# Substitutions in a nanobody against a ParE-like toxin domain

The target is a bacterial ParE-like toxin domain-containing protein.

Target sequence: MHLEATQTFIRRYKKLPSDIQDRAKKALELLQSNPGHPSLGHKKMAGQRDIFDLRVSQNYRITYQKIGTTAYLRKIGTHNLLRYP

Starting nanobody, numbered sequentially along the chain: QVQLVESGGGSVQAGGSLRLSCAASGNVSSLKAMGWFRQGPGKEREGVASIDTKSGSTYYTDSVKGRFTISQDNAKNTIYLQMNSLKPEDTAMYFCAGLELPVGNLLNLELYDYWGRGTQVTVSS

Co-folded model of the target and the binder:
């Protein structure tokens, strides 16, 4: 799976604590190499788009839109981001 | 942590050539890409060339295509920028940068985690 970062994702990612950034890198490496891995915990979110959330840690998530074999990274943040993925 | 050290800058006449080098040290296995960025007088920093260190795929800004070539020597953890047919508008401080995030938009400077101090390239008419 190929990954592309949006500007919103980049801005939010750069503001996170370094340990959360490290966990995000590991989760994204796994999504890229093994998208079916159960530790990712990724779920299709409700609605008419292919929006998924990806577990980074207990409190942090990434949202992405899947189009073909590409994941477009939308946001990263605490669980509350799921209100506006 | 990763440290990046550029070398090879200098002054040349228009039409000349230079080769920049950037040596990476520290936790270099964490890097997914490396690239060259530049900042000319009174201009914002911009992407020049980048390379995916795993696949070897290269990316260039339009103004340097056909003139500049990025390459890597993974045994030395080093990237190069061969700059041919240099123009006065190529005058800039050239920075090496390193990226840990596994994403494909490799000319976007906001993605890059590590930066060298830069090497000056001056092209006289």
């Amino acid at each position: 799976m190929h990954l592309e970062a949006t500007q919103t994702f980049i801005r939010r990612y750069k503001k996170l604590p370094s340990d959360i950034q490290d966990r995000a890198k590991k989760a994204l490496e796994l999504l890229q190499s093994n998208p079916g891995h159960p530790s990712l915990g990724h779920k299709k979110m409700a609605g008419q788009r292919d929006i998924f959330d990806l577990r980074v840690s207990q409190n942090y998530r990434i949202t992405y839109q899947k189009i073909g074999t590409t994941a477009y990274l939308r946001k990263i943040g605490t669980h509350n981001l799921l209100r506006y993925p | 942590q990763v440290q990046l050290v550029e070398s090879g800058g200098g002054s040349v006449q228009a039409g000349g050539s230079l080769r920049l080098s950037c040596a990476a040290s520290g936790n270099v296995s964490s890097l997914k890409a490396m690239g060259w960025f530049r900042q000319g007088p009174g201009k914002e920093r911009e992407g020049v060339a980048s390379i995916d260190t795993k696949s070897g795929s290269t990316y260039y800004t339009d103004s340097v295509k056909g003139r500049f070539t990025i390459s890597q020597d993974n045994a030395k953890n080093t990237i190069y920028l061969q700059m041919n047919s240099l123009k006065p508008e190529d005058t800039a401080m050239y920075f090496c940068a390193g990226l840990e995030l596994p994403v494909g938009n490799l000319l976007n400077l906001e993605l890059y985690d590590y930066w060298g101090r830069g090497t000056q390239v001056t092209v006289s008419s």

All structures and outcomes here are computed predictions, and none has been confirmed by experiment.

## Leu101Val

With Leu101Val, the binder likely ranks far below the starting design, which is and remains the reference. In the binder's CDR3 loop, Leu101 rests against target Tyr13, Lys25 and Leu28. Valine is shorter and may fail to reach this largely nonpolar patch, although the candidate has no reliable pose to inspect.

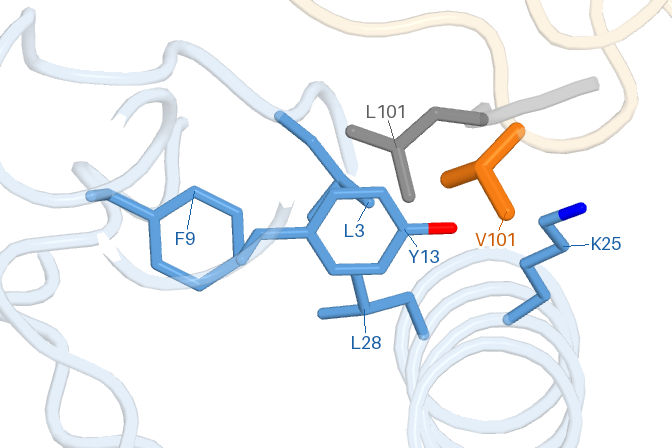
Leu101Val near target Tyr13, Lys25 and Leu28, with the old side chain gray, the new one orange and target residues blue. Throughout, dashed lines are the polar contacts of just the one model drawn; only those that persist from model to model count as bonds in the text.

## Pro102Asp + Asn108Tyr + Tyr112Thr

Per the model, binding moves downward after Pro102Asp + Asn108Tyr + Tyr112Thr, so the reference stays. Binder Pro102 lies against target Leu28 and Glu29, while the other two CDR3 residues only graze the target. Aspartate might repel that glutamate, but an uncertain pose and simultaneous changes leave the cause open.

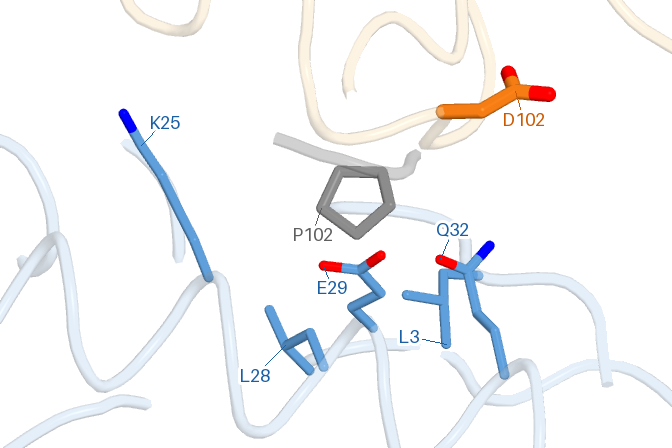
Pro102Asp near target Leu28, Glu29 and Gln32.

## Gly104Ala + Glu110Asp + Asp113Asn

The Gly104Ala + Glu110Asp + Asp113Asn candidate is predicted to bind about as tightly as the reference and is not kept. In CDR3, Ala104 preserves a backbone hydrogen bond with target Leu3. Asn113 gives up the salt bridge to target Lys14, while the backbone of Asp110 bonds to that lysine, possibly compensating.

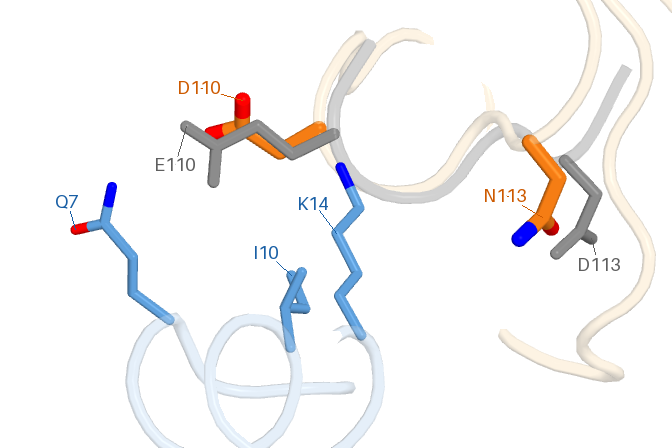
Glu110Asp and Asp113Asn near target Gln7, Ile10 and Lys14.

## Leu101Ala

For Leu101Ala, the predicted binding verdict is strongly unfavorable, and leucine stays. The model cannot place this candidate reliably. Alanine, like valine, shortens the side chain facing target Tyr13, Lys25 and Leu28, which suggests that this site needs reach as well as nonpolar character.

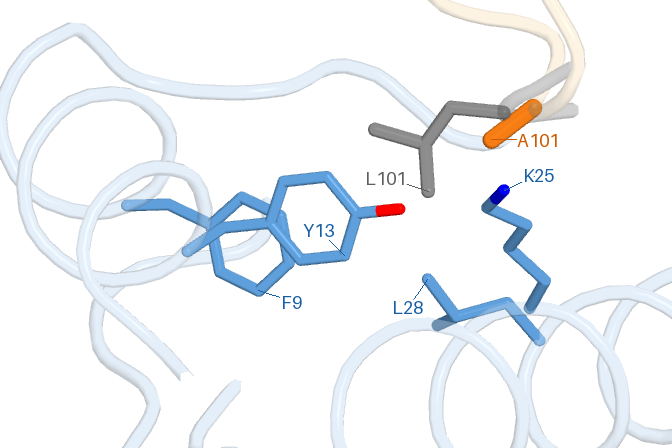
Leu101Ala laid onto the earlier design's pose, near target Phe9, Tyr13, Lys25 and Leu28.

## Lys32Phe + Gly104Ser + Glu110Thr

With Lys32Phe + Gly104Ser + Glu110Thr, the binder likely ranks above the reference and replaces it. In CDR1, position 32 trades a salt bridge with target Glu29 for a light touch on target Gln32. Binder Ser104 keeps the backbone pairing with target Leu3, adds a hydrogen bond to that backbone, as its hydroxyl allows, and meets target His2.

The backbones of binder Thr110 and Pro102 also bond to target Lys14 and Gln32, respectively. No single substitution can be credited, and all three carry forward.

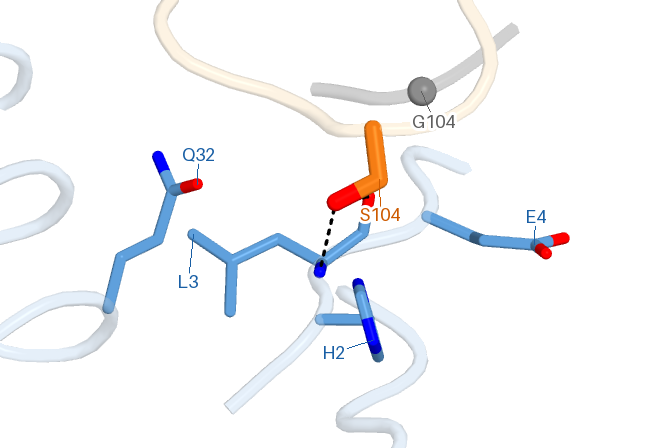
Gly104Ser near target His2, Leu3 and Glu4.

## Leu111Phe

Modelled binding moves sharply downward after Leu111Phe, which is discarded. Leu111 in CDR3 makes a nonpolar contact with target Ile10. A larger, rigid ring may not fit there, though no dependable pose is available to show a clash.

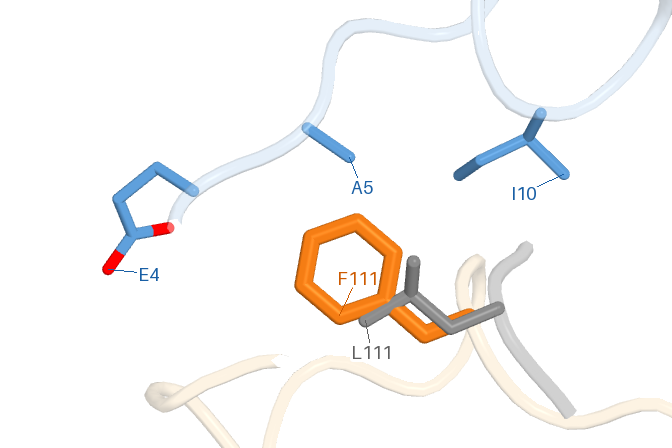
Leu111Phe near target Glu4, Ala5 and Ile10.

## Glu100Asn

The Glu100Asn candidate is expected to bind about as tightly as the reference, which stays. This CDR3 position loses its salt bridge to target Lys25 but still lies against that residue. The charge pair therefore seems dispensable in this reference.

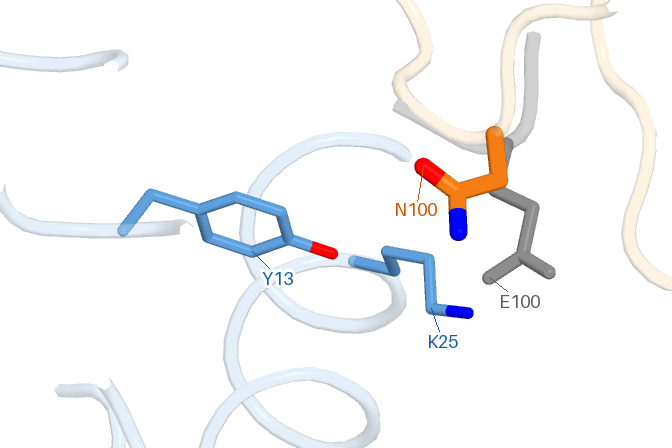
Glu100Asn near target Tyr13 and Lys25.

## Glu100Ser

For Glu100Ser, the computed verdict is unfavorable, and glutamate stays. Serine replaces the salt bridge to target Lys25 with a hydrogen bond and close contact. Changes elsewhere match those seen with asparagine, so the contacts do not explain why serine fares worse.

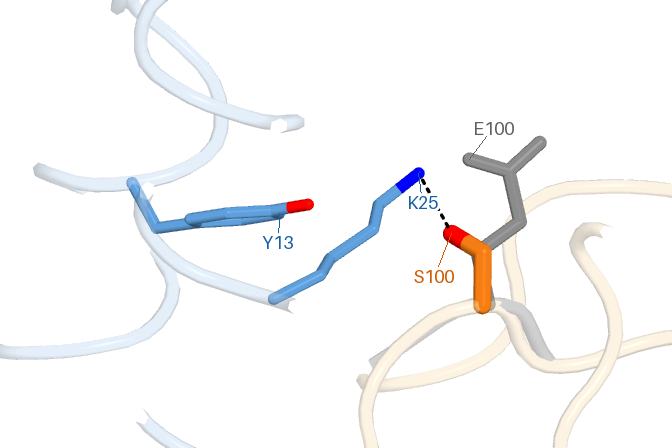
Glu100Ser near target Tyr13 and Lys25.

## Glu100Lys

With Glu100Lys, the binder likely ranks alongside the reference, which is retained. The salt bridge to target Lys25 gives way to one with target Asp22, plus a hydrogen bond to target Gln21. A long, flexible side chain can apparently offset a charge reversal by finding new partners.

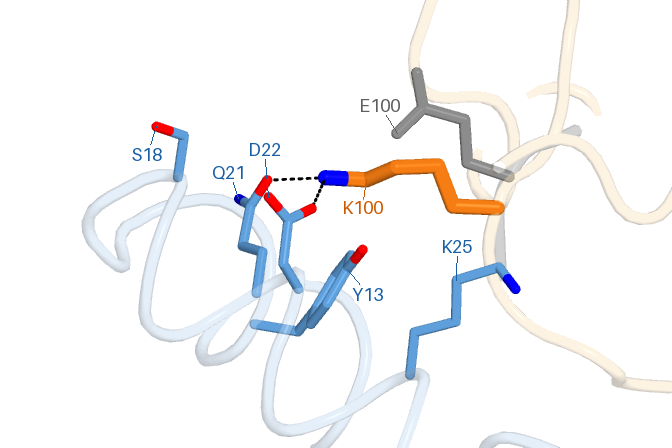
Glu100Lys near target Gln21, Asp22 and Lys25.

## Asn105Ala

Per the model, binding declines after Asn105Ala, so it is dropped. Asn105 in CDR3 sits against target Glu4, whereas alanine holds no lasting contact. Binder Ser104 also loses touch with target His2, suggesting that asparagine helps position this stretch of the loop.

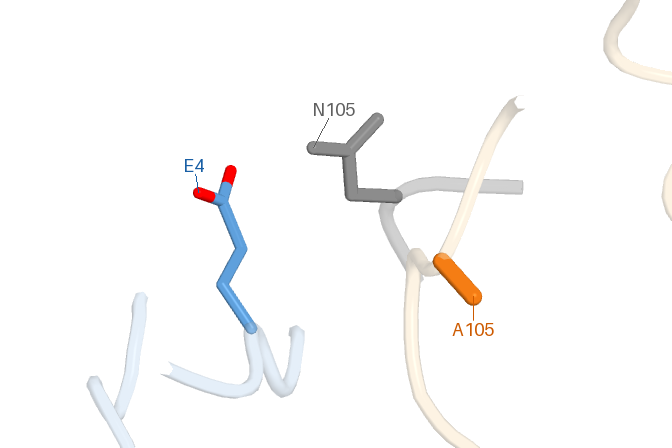
Asn105Ala near target Glu4.

## Tyr112Arg

The Tyr112Arg candidate is predicted to bind less tightly than the reference and is set aside. Binder Tyr112 only brushes target Lys14, and arginine finds no stable partner. Elsewhere, the binder gains contacts with target Gln7, Ile10 and Glu29 but loses some with target His2, Leu3 and Gln32. The tyrosine may matter indirectly, by shaping the loop.

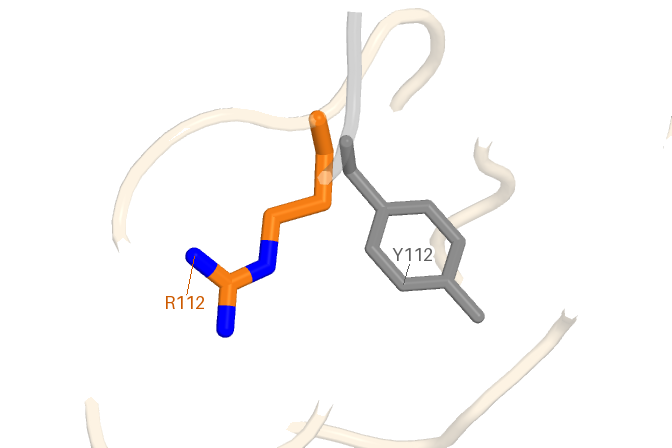
Tyr112Arg, with no target residue near enough to draw.

## Ser104Asn + Asn105Thr + Tyr112Trp

For Ser104Asn + Asn105Thr + Tyr112Trp, the predicted verdict is unfavorable, and the reference stands. None of the new residues engages the target consistently. Losing the contacts of binder positions 104 and 105 with target His2, Leu3 and Glu4 is a plausible cause, but the individual effects cannot be separated.

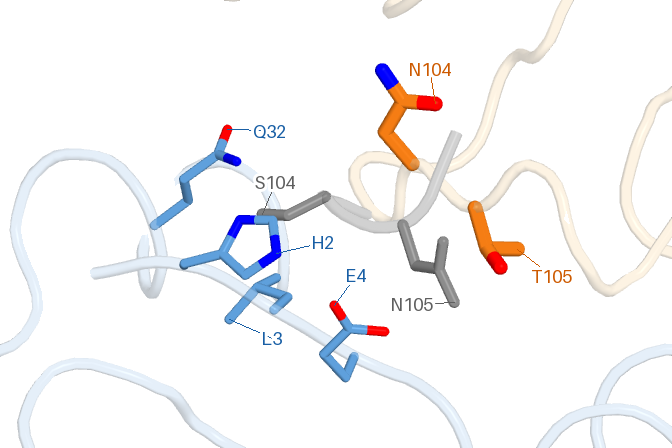
Ser104Asn and Asn105Thr near target His2, Leu3 and Glu4.

## Glu100Lys + Ser104Gly + Thr110Glu

With Glu100Lys + Ser104Gly + Thr110Glu, the binder likely ranks level with the reference and is not adopted. Binder Lys100 again reaches target Gln21 and Asp22, Gly104 keeps the backbone bond to target Leu3, and Glu110 bonds to target Gln7. Two earlier substitutions are undone here without evident cost, which hints that the remaining one, Lys32Phe, is useful, though it is not tested alone.

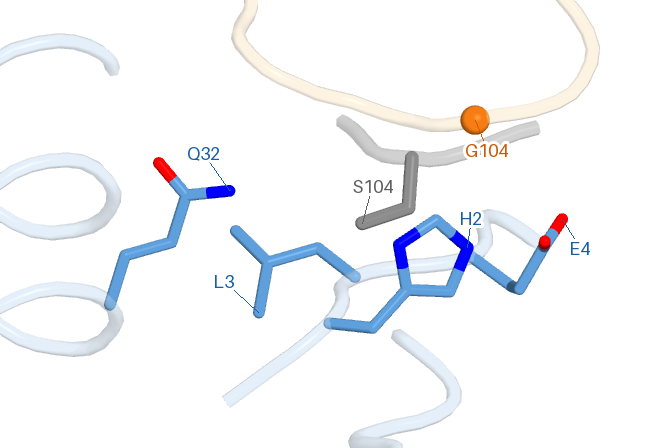
Ser104Gly near target His2, Leu3 and Glu4.

## Thr110Ser

Modelled binding moves upward after Thr110Ser, and this candidate becomes the reference. Threonine's backbone bond to target Lys14 is replaced by contact between serine and target Ile10. Removing a methyl group may let the loop settle differently against this target helix.

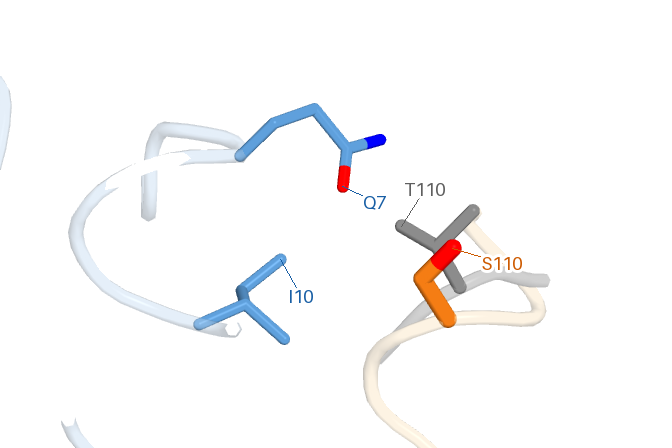
Thr110Ser near target Gln7 and Ile10.

## Asp113Tyr

The Asp113Tyr candidate is predicted to bind more tightly than the reference and takes its place. Aspartate forms a salt bridge with target Lys14, whereas tyrosine lies against both target Ile10 and Lys14, whose hydrocarbon portions suit an aromatic ring.

Meanwhile, binder Glu100 leaves target Lys25, takes over the salt bridge to target Lys14 and hydrogen bonds to target Tyr13. The gain may come from covering nonpolar surface while the lysine keeps a charged partner.

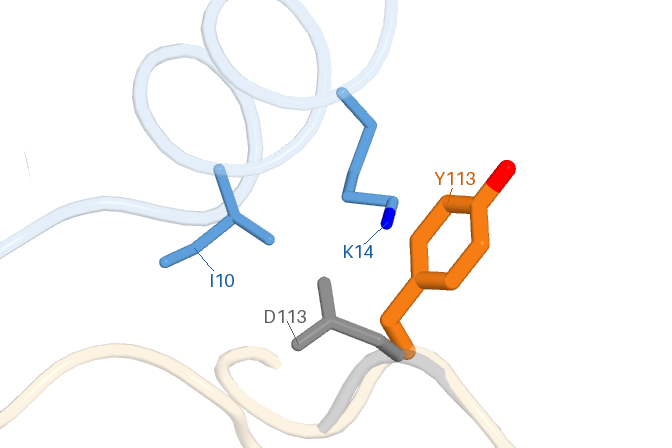
Asp113Tyr near target Ile10 and Lys14, with the old binder laid onto the new pose.

## Glu100Thr

For Glu100Thr, the computed verdict is strongly unfavorable, and glutamate is retained. No trustworthy pose emerges. Short, neutral threonine probably cannot replace the links to target Tyr13 and Lys14. Tolerance at a position may change once its partners change, although threonine was not tried in the earlier reference.

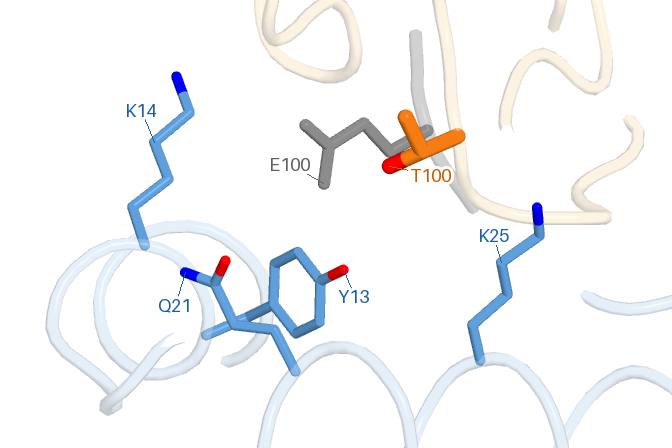
Glu100Thr near target Tyr13, Lys14 and Lys25.

## Leu99Ala + Glu100Leu + Tyr113Asp

With Leu99Ala + Glu100Leu + Tyr113Asp, the binder likely ranks far below the reference and is rejected. In CDR3, Ala99 loses a faint contact with target Ile10, and Leu100 merely skims target Lys25. Binder Asp113 gives up the ring's packing without recovering its salt bridge. The drop may reflect these combined losses around target Ile10, Tyr13 and Lys14.

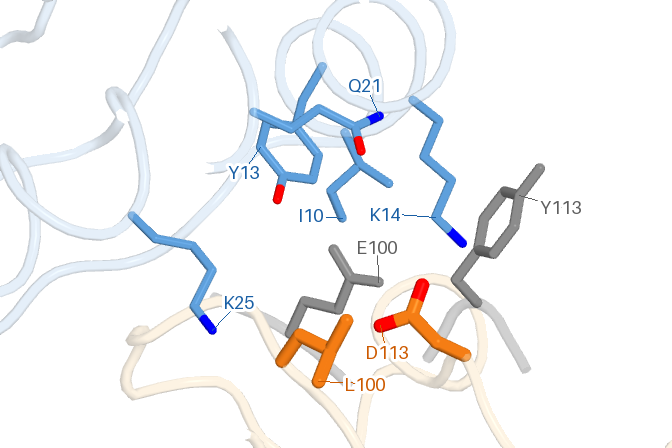
Glu100Leu and Tyr113Asp near target Ile10, Tyr13, Lys14 and Lys25.

## Tyr114Pro

Per the model, binding falls steeply after Tyr114Pro, so tyrosine stays. This position at the end of CDR3 loses its hydrogen bond to target Lys14, and binder Glu100 swings from target Tyr13 and Lys14 back to target Lys25. Proline's constrained backbone may disturb the surrounding loop.

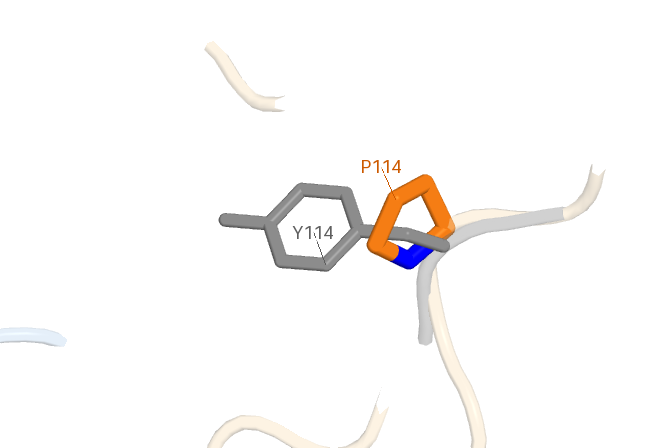
Tyr114Pro, with the old binder laid onto the new pose and no target residue near enough to draw.

## Ser110Tyr

The Ser110Tyr candidate is expected to bind about as tightly as the reference and is not carried forward. In this reference, binder Ser110 only grazes target Gln7, and tyrosine makes fuller contact with it. There seems to be room for a ring, but added contact need not bring a benefit.

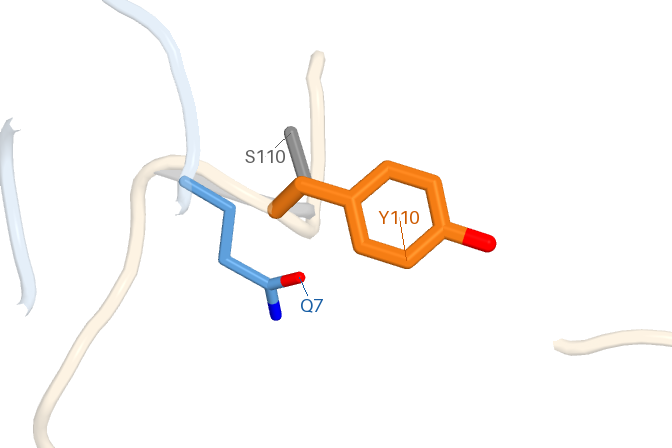
Ser110Tyr near target Gln7.

## Lys32Phe + Gly104Ser + Glu110Ser + Asp113Tyr

The best design overall carries these four substitutions. It is predicted to bind far better than the starting nanobody, with moderate confidence in the modelled interface.

Final sequence: QVQLVESGGGSVQAGGSLRLSCAASGNVSSLFAMGWFRQGPGKEREGVASIDTKSGSTYYTDSVKGRFTISQDNAKNTIYLQMNSLKPEDTAMYFCAGLELPVSNLLNLSLYYYWGRGTQVTVSS

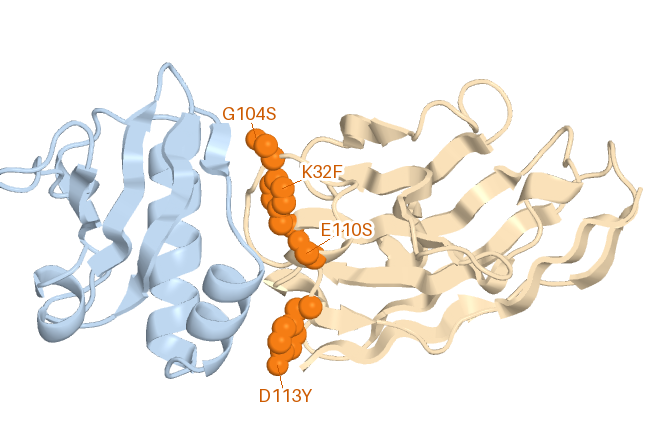
The whole final complex, with the target pale blue, the binder pale orange and side chains that differ from the start as orange spheres.

## What this target wants from a binder

The predictions favor an interface carried by CDR3, with leucine at two sites. Binder Leu101 sits among target Phe9, Ile10, Tyr13, Lys25 and Leu28, and binder Leu111 ends up against target Ala5 and Thr6. Binder Pro102 and Val103 extend the nonpolar contact to target Leu28 and Leu3, respectively.

Along the target strand from His2 to Glu4, they favor a small residue at binder position 104 that preserves backbone pairing, followed by asparagine at 105. Around target Ile10, Tyr13 and Lys14, they favor binder Tyr113 for packing, Glu100 for charge pairing and Tyr114 for hydrogen bonding. Binder position 110 accepts serine or tyrosine, while the case for Phe32 remains indirect.

In the binder, the predictions argue against shortening Leu101, enlarging Leu111 to phenylalanine, trimming Asn105 to alanine, and placing arginine at 112 or proline at 114. Once Tyr113 is present, they also favor leaving Glu100 in place.